Designing a minibinder against a glycosyltransferase from Cyanophyceae

The target was a cyanobacterial glycosyltransferase, possibly a single domain of it, with the sequence: MTHFGIICPAATGHLNPMTTLGYELQRRGHRVTVLGIEDAQPKVLAAGLEFQVIGKSDFPKGATKDLFTQLGNLSGFKVLQYTIKWITKAAKMSLRDAPEAIKAVGIGV

The starting binder had the sequence: MDKNYSKKEQKEIKKIKKQLKEYDDVSKKIIKKLSNGKGEEITVGIFVVIIIGSDPKNPDQIIYAKLGNPDLSKEEAEKIADKILEFAKNN

Backbone model:
């Protein structure tokens, strides 16, 4: 049995890669914990996976709703520019916060 | 490469490419930091899925990264799971 952590810096609400792969790894007898922003927790738990919150200060509850609200006010290339900026912020947060969170849930060294 | 974009649009595309390079650079740093220089990176698409696991027989972290389409079929997930578990088994 291996304990896997799954990190998706671009998690924006629908988490198909994390939940589909995580479900399959668990079906095969492995432990899976998803590391993600608070808004991702309900869908991760509904998929039967363990969850560890990261980046709560950068991405407080409602951050995903705020993203989609801002995207709805944009058009053309600006939609993609804003999205890339947002996921880059999430990636920078993951670089900062994921090492401690992985250690805290007991994955690896 | 066919480019029917205006000069203004070309400037916006250049900005997008710069932003994507920054995202990719940060993603590589995450993988390097969490893998301690070990593991294998798999790149598909613009999204990053980072998978970290530990084998009790080998306590080093094993990291598999997928930059991919956010919509995985069950069959795709099974094939990826096969690769991850085979790598963990052999290391």
């Amino acid at each position: 049995m291996t304990h896997f952590g799954i990190i998706c810096p671009a998690a924006t609400g629908h988490l198909n890669p994390m939940t589909t792969l995580g479900y399959e790894l668990q079906r095969r007898g492995h432990r899976v914990t998803v590391l993600g922003i608070e808004d991702a927790q309900p869908k991760v738990l509904a998929a039967g996976l363990e969850f560890q919150v990261i980046g709560k200060s950068d991405f407080p509850k409602g951050a995903t709703k705020d993203l989609f609200t801002q995207l709805g006010n944009l058009s053309g290339f600006k939609v993609l520019q804003y999205t890339i900026k947002w996921i880059t912020k999430a990636a920078k947060m993951s670089l900062r916060d994921a090492p401690e969170a992985i250690k805290a849930v007991g994955i690896g060294v | 490469m066919d480019k029917n974009y205006s000069k203004k649009e070309q400037k916006e595309i250049k900005k997008i490419k710069k932003q994507l390079k920054e995202y990719d650079d940060v993603s590589k740093k995450i993988i390097k930091k969490l893998s301690n220089g070990k593991g294998e990176e798999i790149t598909v698409g613009i999204f990053v899925v980072i998978i970290i696991g530990s084998d009790p027989k080998n306590p080093d972290q094993i990291i598999y990264a997928k930059l991919g389409n956010p919509d995985l079929s069950k069959e795709e997930a099974e094939k990826i799971a096969d690769k991850i578990l085979e790598f963990a088994k052999n290391n």

All structures and binding outcomes here were predicted by computation, and none was measured.

The first mutant was V26I/Q61W. Val26, in the binder's first helix, lay against the target's Ala91 and Lys92, while Gln61, in its third strand, only grazed the target's Ile107 and Gly108. Predicted binding was preserved, and the starting sequence remained the working design. Ile26 kept the same partners and Trp61 reached the target's Thr2, but the binder's Gln19 lost its hydrogen bond to the target's Gln81. Gains and losses may have cancelled.

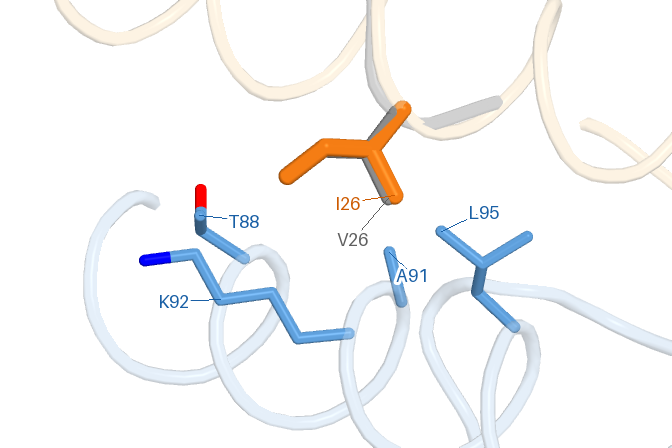
V26I is shown with the old side chain in gray, the new one in orange, and the target's Thr88, Ala91, Lys92 and Leu95 in blue. Here and below, any dashes link polar atoms that lie close in one sampled model; the text follows the consensus of the predictions, so the two can differ.

In L34F/E78N, the first-helix Leu34 had touched the target's Pro99 and Ile102. Glu78, in the second helix, had sat near the like-charged target Glu24 and made a backbone hydrogen bond to Arg28. Computed binding stayed flat, and neither edit was kept. Phe34 added the target's Ala98 to its contacts, whereas Asn78 had no lasting partner. Any relief of charge repulsion was perhaps offset by the lost hydrogen bond.

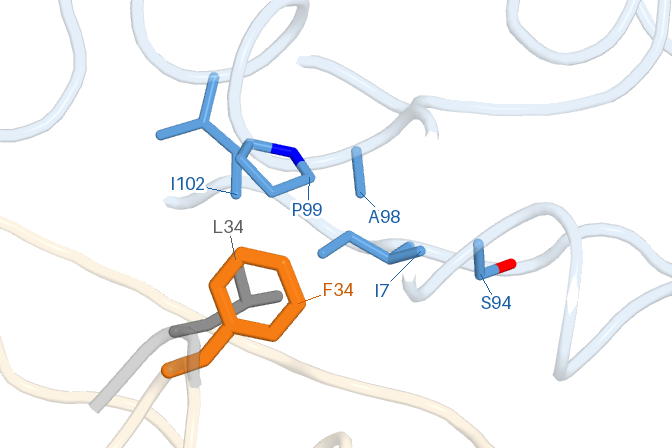
L34F is shown beside the target's Ala98, Pro99 and Ile102.

Mutant I30L/A77D changed Ile30, which rested on the target's Ala91 and Leu95, and Ala77, which met the target's Thr20. The complex was predicted to form as readily as before, so the working design stood. Leu30 traded Ala91 for Ser94, and Asp77 made no stable contact. Both sites apparently allowed some latitude in this pose.

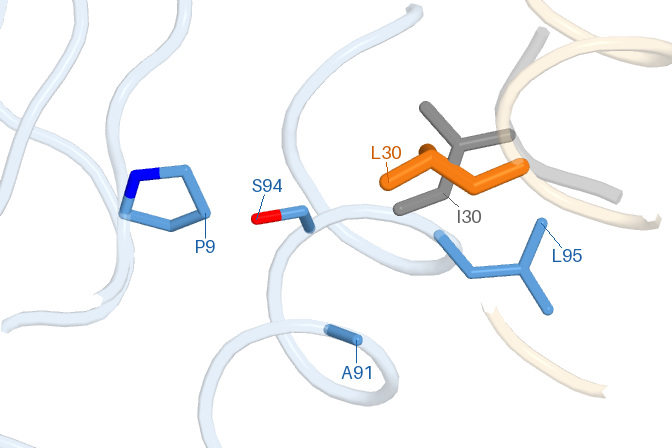
I30L is shown among the target's Pro9, Ala91, Ser94 and Leu95.

Mutant I13W/P59E replaced Ile13, a first-helix neighbour of the target's Phe77, and Pro59, a loop residue that brushed the target's Gly108 and Val109. Modelled binding was maintained, and the edits were set aside. Trp13 spanned the target's Phe77 and Leu80, while Glu59 did not engage. The extra nonpolar surface seemed to fit without bringing a net benefit.

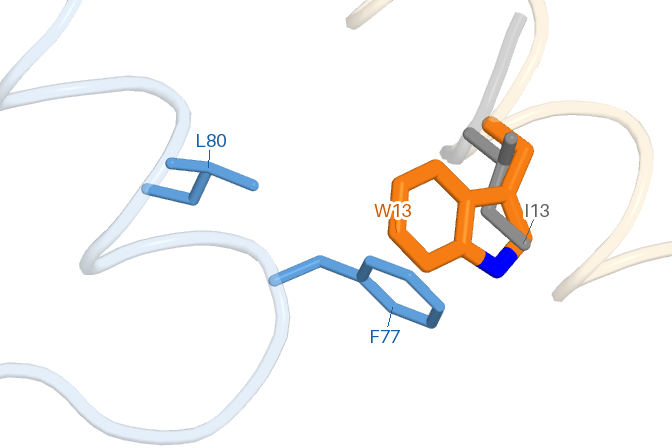
I13W is shown against the target's Phe77 and Leu80.

The single edit Q61Y altered the strand glutamine that had skimmed the target's Ile107 and Gly108. Predicted binding went up, and this mutant became the working design. The pose shifted, with Tyr61 lying against the target's Phe4 and forming backbone hydrogen bonds with His3 and Gly5. The binder's Asp60 also bonded to the backbone of the target's His3, while Ile50, in the binder's second strand, gave up its pairing with the target's Ile7.

The third strand had thus taken over the pairing with the target's strand. Tyrosine suits β structure, and its ring probably steadied this arrangement. Aromatic character alone seemed insufficient, since tryptophan, alongside V26I, had brought no gain.

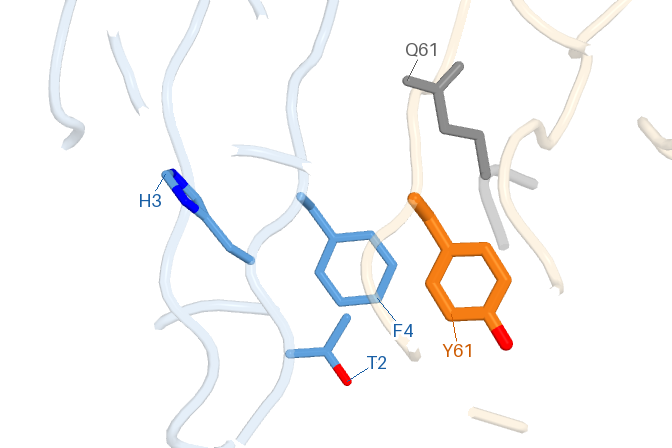
Q61Y is shown near the target's Thr2, His3 and Phe4, with the old binder laid onto the new pose.

K29Q changed a first-helix lysine that leaned on the target's Leu95. The complex was expected to form less readily, and Lys29 was retained. Gln29 still touched Leu95, but the pose moved: the binder's Ile50 paired with the target's Ile7 again, and Asp60 lost its bond to the target's His3. The local contacts did not explain this partial return to the earlier arrangement.

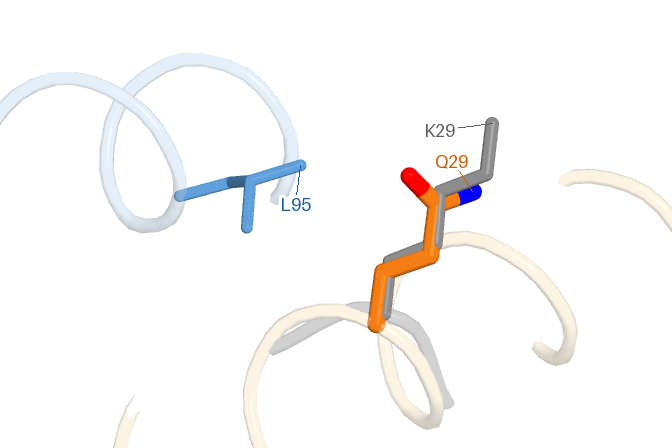
K29Q is shown next to the target's Leu95.

Mutant Y64L/I80V altered Tyr64, a third-strand residue over the target's Ile7 and Pro9, and Ile80, a second-helix residue with no persistent target contact in this pose. Predicted binding was enhanced, and both edits entered the working design. Leu64 kept the tyrosine's partners, Val80 met the target's Leu21, and the binder's Ile62 gained the target's Val109. Smaller nonpolar side chains may have let the surfaces settle together, although neither edit could be credited separately.

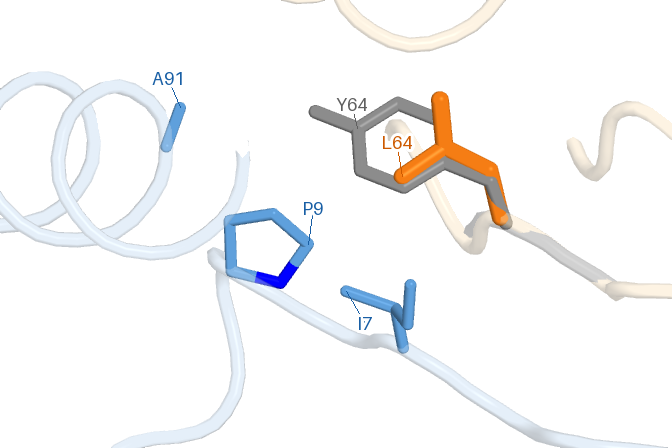
Y64L is shown with the target's Ile7, Pro9 and Ala91.

Y23F removed the hydroxyl from a first-helix tyrosine that lay across the target's Ile87, Thr88 and Ala91. Computed binding went down, so Tyr23 stayed. Phe23 touched the same residues, leaving the decline unexplained by the contacts. The hydroxyl may have suited a partly exposed site or supported the binder's own fold.

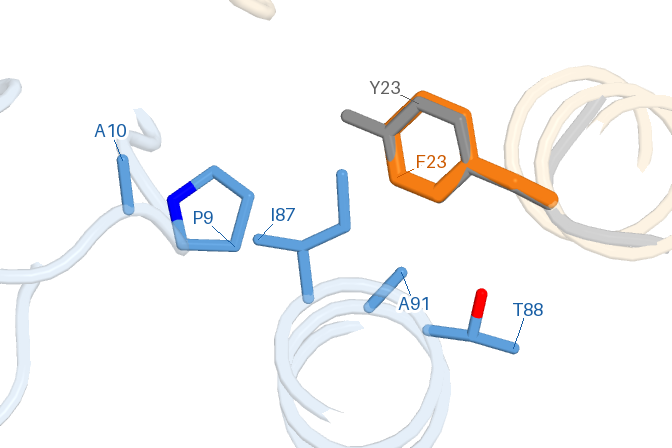
Y23F is shown near the target's Ile87, Thr88 and Ala91.

Mutant V26K/A77S placed polar side chains where Val26 had met the target's Ala91 and Lys92, and Ala77 its Thr20. The complex was predicted to form far less readily, and the pair was discarded. Ser77 still reached Thr20, but Lys26 had no settled partner. A positive charge facing the target's Lys92, in place of a nonpolar contact, was the likelier cause, though the serine may have contributed.

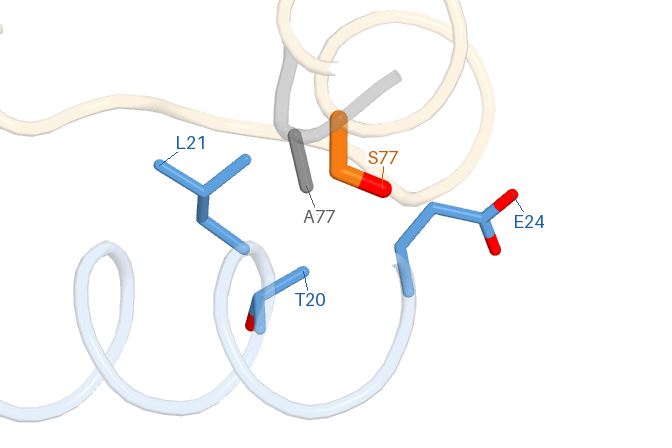
A77S is shown beside the target's Thr20, Leu21 and Glu24.

Mutant E78D shortened the glutamate that lay near the target's Glu24 and bonded through its backbone to Arg28. Modelled binding was greatly diminished, and Glu78 was kept. Asp78 formed salt bridges with the target's Arg27 and Arg28 but remained close to Glu24, while the binder's Asn58 and Asp60 lost contact with the target's Gly108. The new charge pairs may have pulled the binder away from a better fit. Salt bridges at an exposed surface often contribute little, because water competes for both charges.

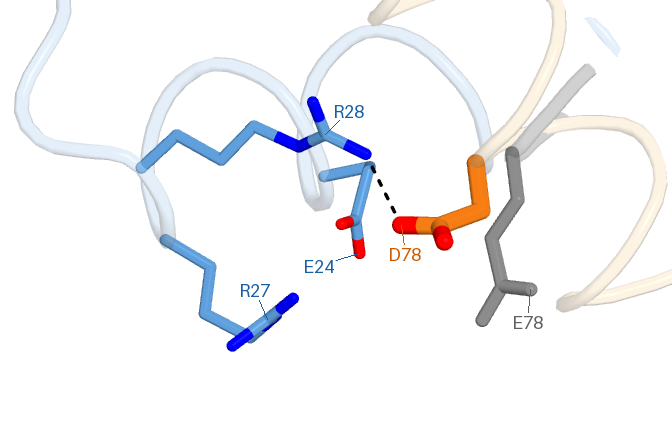
E78D is shown with the target's Glu24, Arg27 and Arg28.

In E22S/I62E, the first-helix Glu22 had touched the target's Thr88 and formed a salt bridge with Lys92. Ile62, in the third strand, had nestled among the target's Gly5, Ile7, Ile102, Ile107 and Val109. Predicted binding fell steeply, and the working design was unchanged. The mutant could not be placed reliably on the target, so its contacts were unknown. Burying a carboxylate in that nonpolar pocket would be costly, but the loss of the salt bridge could also have mattered.

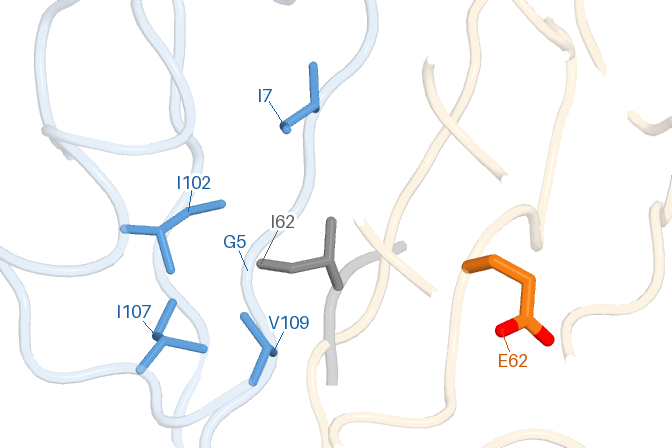
I62E is shown among the target's Gly5, Ile7, Ile102, Ile107 and Val109, with the mutant laid onto the earlier design's pose.

Mutant E22L/V80T again replaced the glutamate paired with the target's Lys92, along with the valine resting on its Leu21. The complex was expected to form much less readily, and neither edit was adopted. Leu22 kept the target's Thr88 but could form no salt bridge, and Thr80 brought a hydroxyl up to nonpolar Leu21. Both mutants lacking Glu22 had fared badly, which suggested a role for its charge, although each carried a second plausible cause.

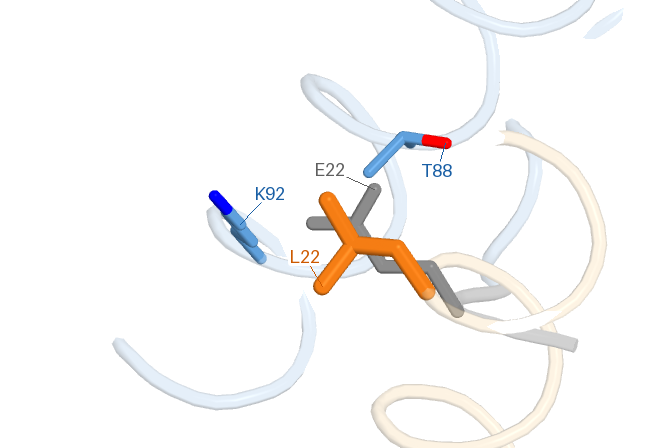
E22L is shown near the target's Thr88 and Lys92.

Mutant E12A/Y61H changed Glu12, which touched the target's Phe77 and hydrogen-bonded to Gln81, and Tyr61, which covered the target's Thr2 and Phe4 and paired with Gly5. Predicted binding was sharply reduced, so both original residues remained. Ala12 kept only Phe77, His61 made no lasting contact, and the pose shifted until the binder's Ile50 again paired with the target's Ile7. The smaller, more polar ring probably could not hold the third strand in place, though the lost Glu12 bond may have added to the effect.

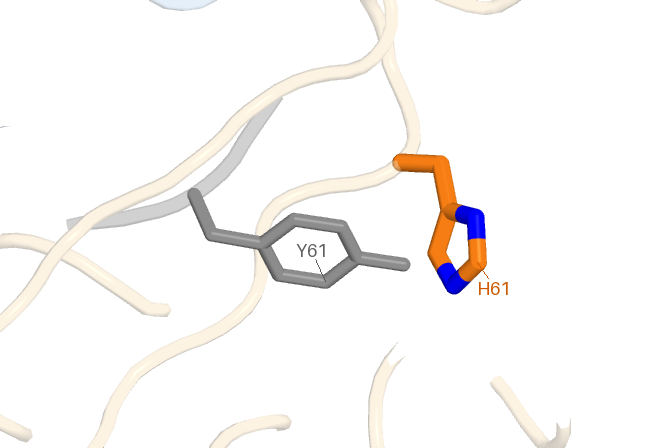
Y61H is shown with the old binder laid onto the new pose and no target residue close enough to be drawn.

L85E put a charge where a second-helix leucine had touched the target's Phe4, Leu25 and His30. Computed binding was about level with the working design, which kept Leu85. Glu85 formed a salt bridge with the target's Arg28 and a hydrogen bond with His30, while the binder's Ile84 picked up the target's Leu25. At this border between nonpolar and polar surface, one kind of contact could apparently substitute for the other.

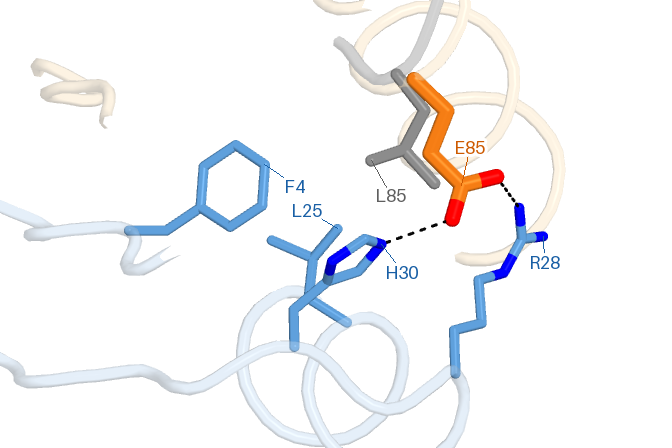
L85E is shown with the target's Phe4, Leu25, Arg28 and His30.

L64M replaced the strand leucine lying over the target's Ile7 and Pro9. The complex was predicted to form far less readily, and the edit was dropped. Met64 found no regular partner, the pose shifted, and the binder's Ile50 returned to the target's Ile7. Tyrosine and leucine had both supported the third-strand pairing, so the flexible, unbranched methionine may have lacked the shape to hold it.

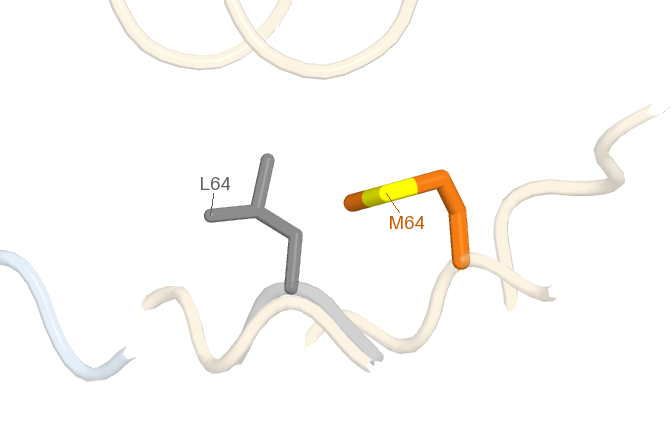
L64M is shown with the old binder laid onto the new pose and no target residue within drawing range.

Mutant I62Y enlarged the isoleucine seated among the target's Gly5, Ile7, Ile102, Ile107 and Val109. Modelled binding was diminished, and Ile62 was retained. Tyr62 made no enduring contact, and the binder's Asp60 and Tyr61 lost their holds on the target's His3 and Thr2, respectively. Together with the glutamate mutant, this suggested a pocket suited to a compact, wholly nonpolar side chain.

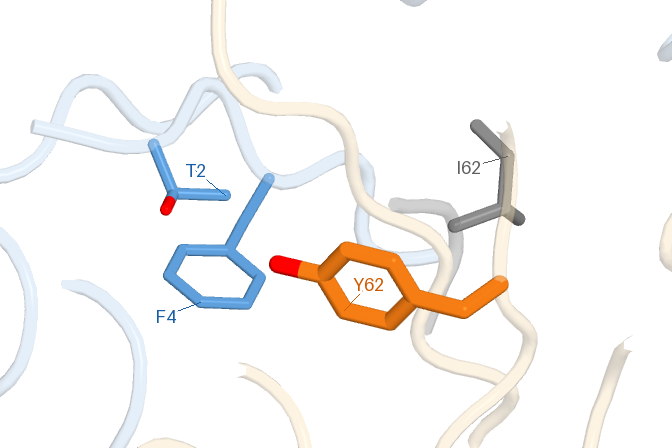
I62Y is shown near the target's Thr2 and Phe4, with the old binder laid onto the new pose.

Mutant V26I/K66H altered Val26, still against the target's Ala91 and Lys92, and Lys66, a loop residue in glancing contact with the target's Ala10. Predicted binding rose, and both edits joined the working design. Ile26 now also reached the target's Leu95, while His66 had no steady partner. The binder's Ile16, Tyr23 and Ile30 gained the target's Ile84, Ala10 and Pro9, respectively, although Gln19 let go of the target's Gln81. Closer packing along the first helix was a plausible reason. However, V26I had brought no gain alongside Q61W, so the new pose or His66 may have been needed.

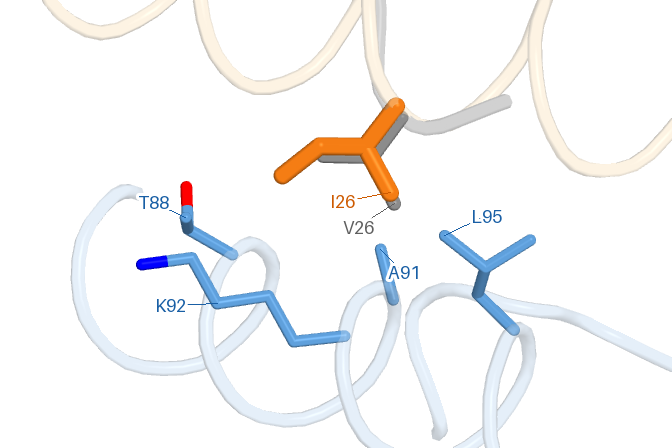
V26I is shown among the target's Thr88, Ala91, Lys92 and Leu95.

This last working design was the best overall. It carried V26I/Q61Y/Y64L/K66H/I80V, had a confidently modelled interface, and was predicted to bind far better than the start. Its sequence was: MDKNYSKKEQKEIKKIKKQLKEYDDISKKIIKKLSNGKGEEITVGIFVVIIIGSDPKNPDYIILAHLGNPDLSKEEAEKVADKILEFAKNN

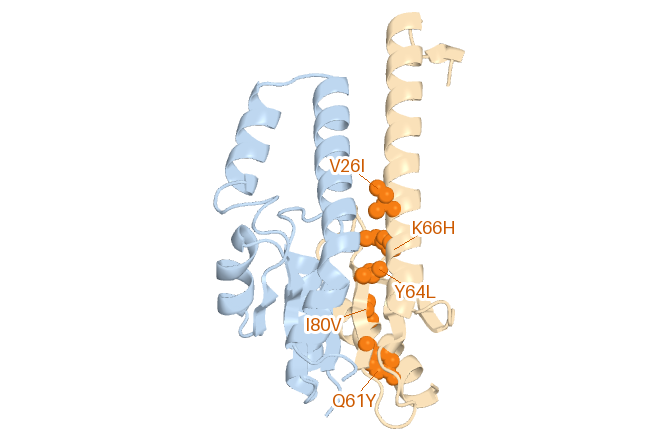
The whole final complex is shown with the target in pale blue, the binder in pale orange, and the side chains that differ from the start as orange spheres.

The predictions favored a binder whose third strand paired, backbone to backbone, with the target's His3, Gly5 and Ile7. On the binder, this went with tyrosine at 61 against the target's Phe4, isoleucine at 62 in the pocket by its Ile102 and Ile107, and Ile63 against its Phe4, Ile6 and Leu21. Leucine was preferred to methionine at 64, although it made no steady contact in the final model.

Along the binder's first helix, they favored nonpolar residues at 13, 16, 20, 26, 30 and 34, facing the target from Phe77 to Ile102, with Tyr23, Lys29 and probably Glu22, the partner of the target's Lys92. On the second helix, they favored a small nonpolar residue such as Val80 against the target's Leu21 and glutamate over aspartate at 78, while 85 accepted either leucine or glutamate.

The predictions disfavored bulk at binder position 62 and, less certainly because these edits came in pairs, charge at 26 or 62 and histidine at 61. Above all, they disfavored edits that loosened the third strand, even when new salt bridges appeared elsewhere.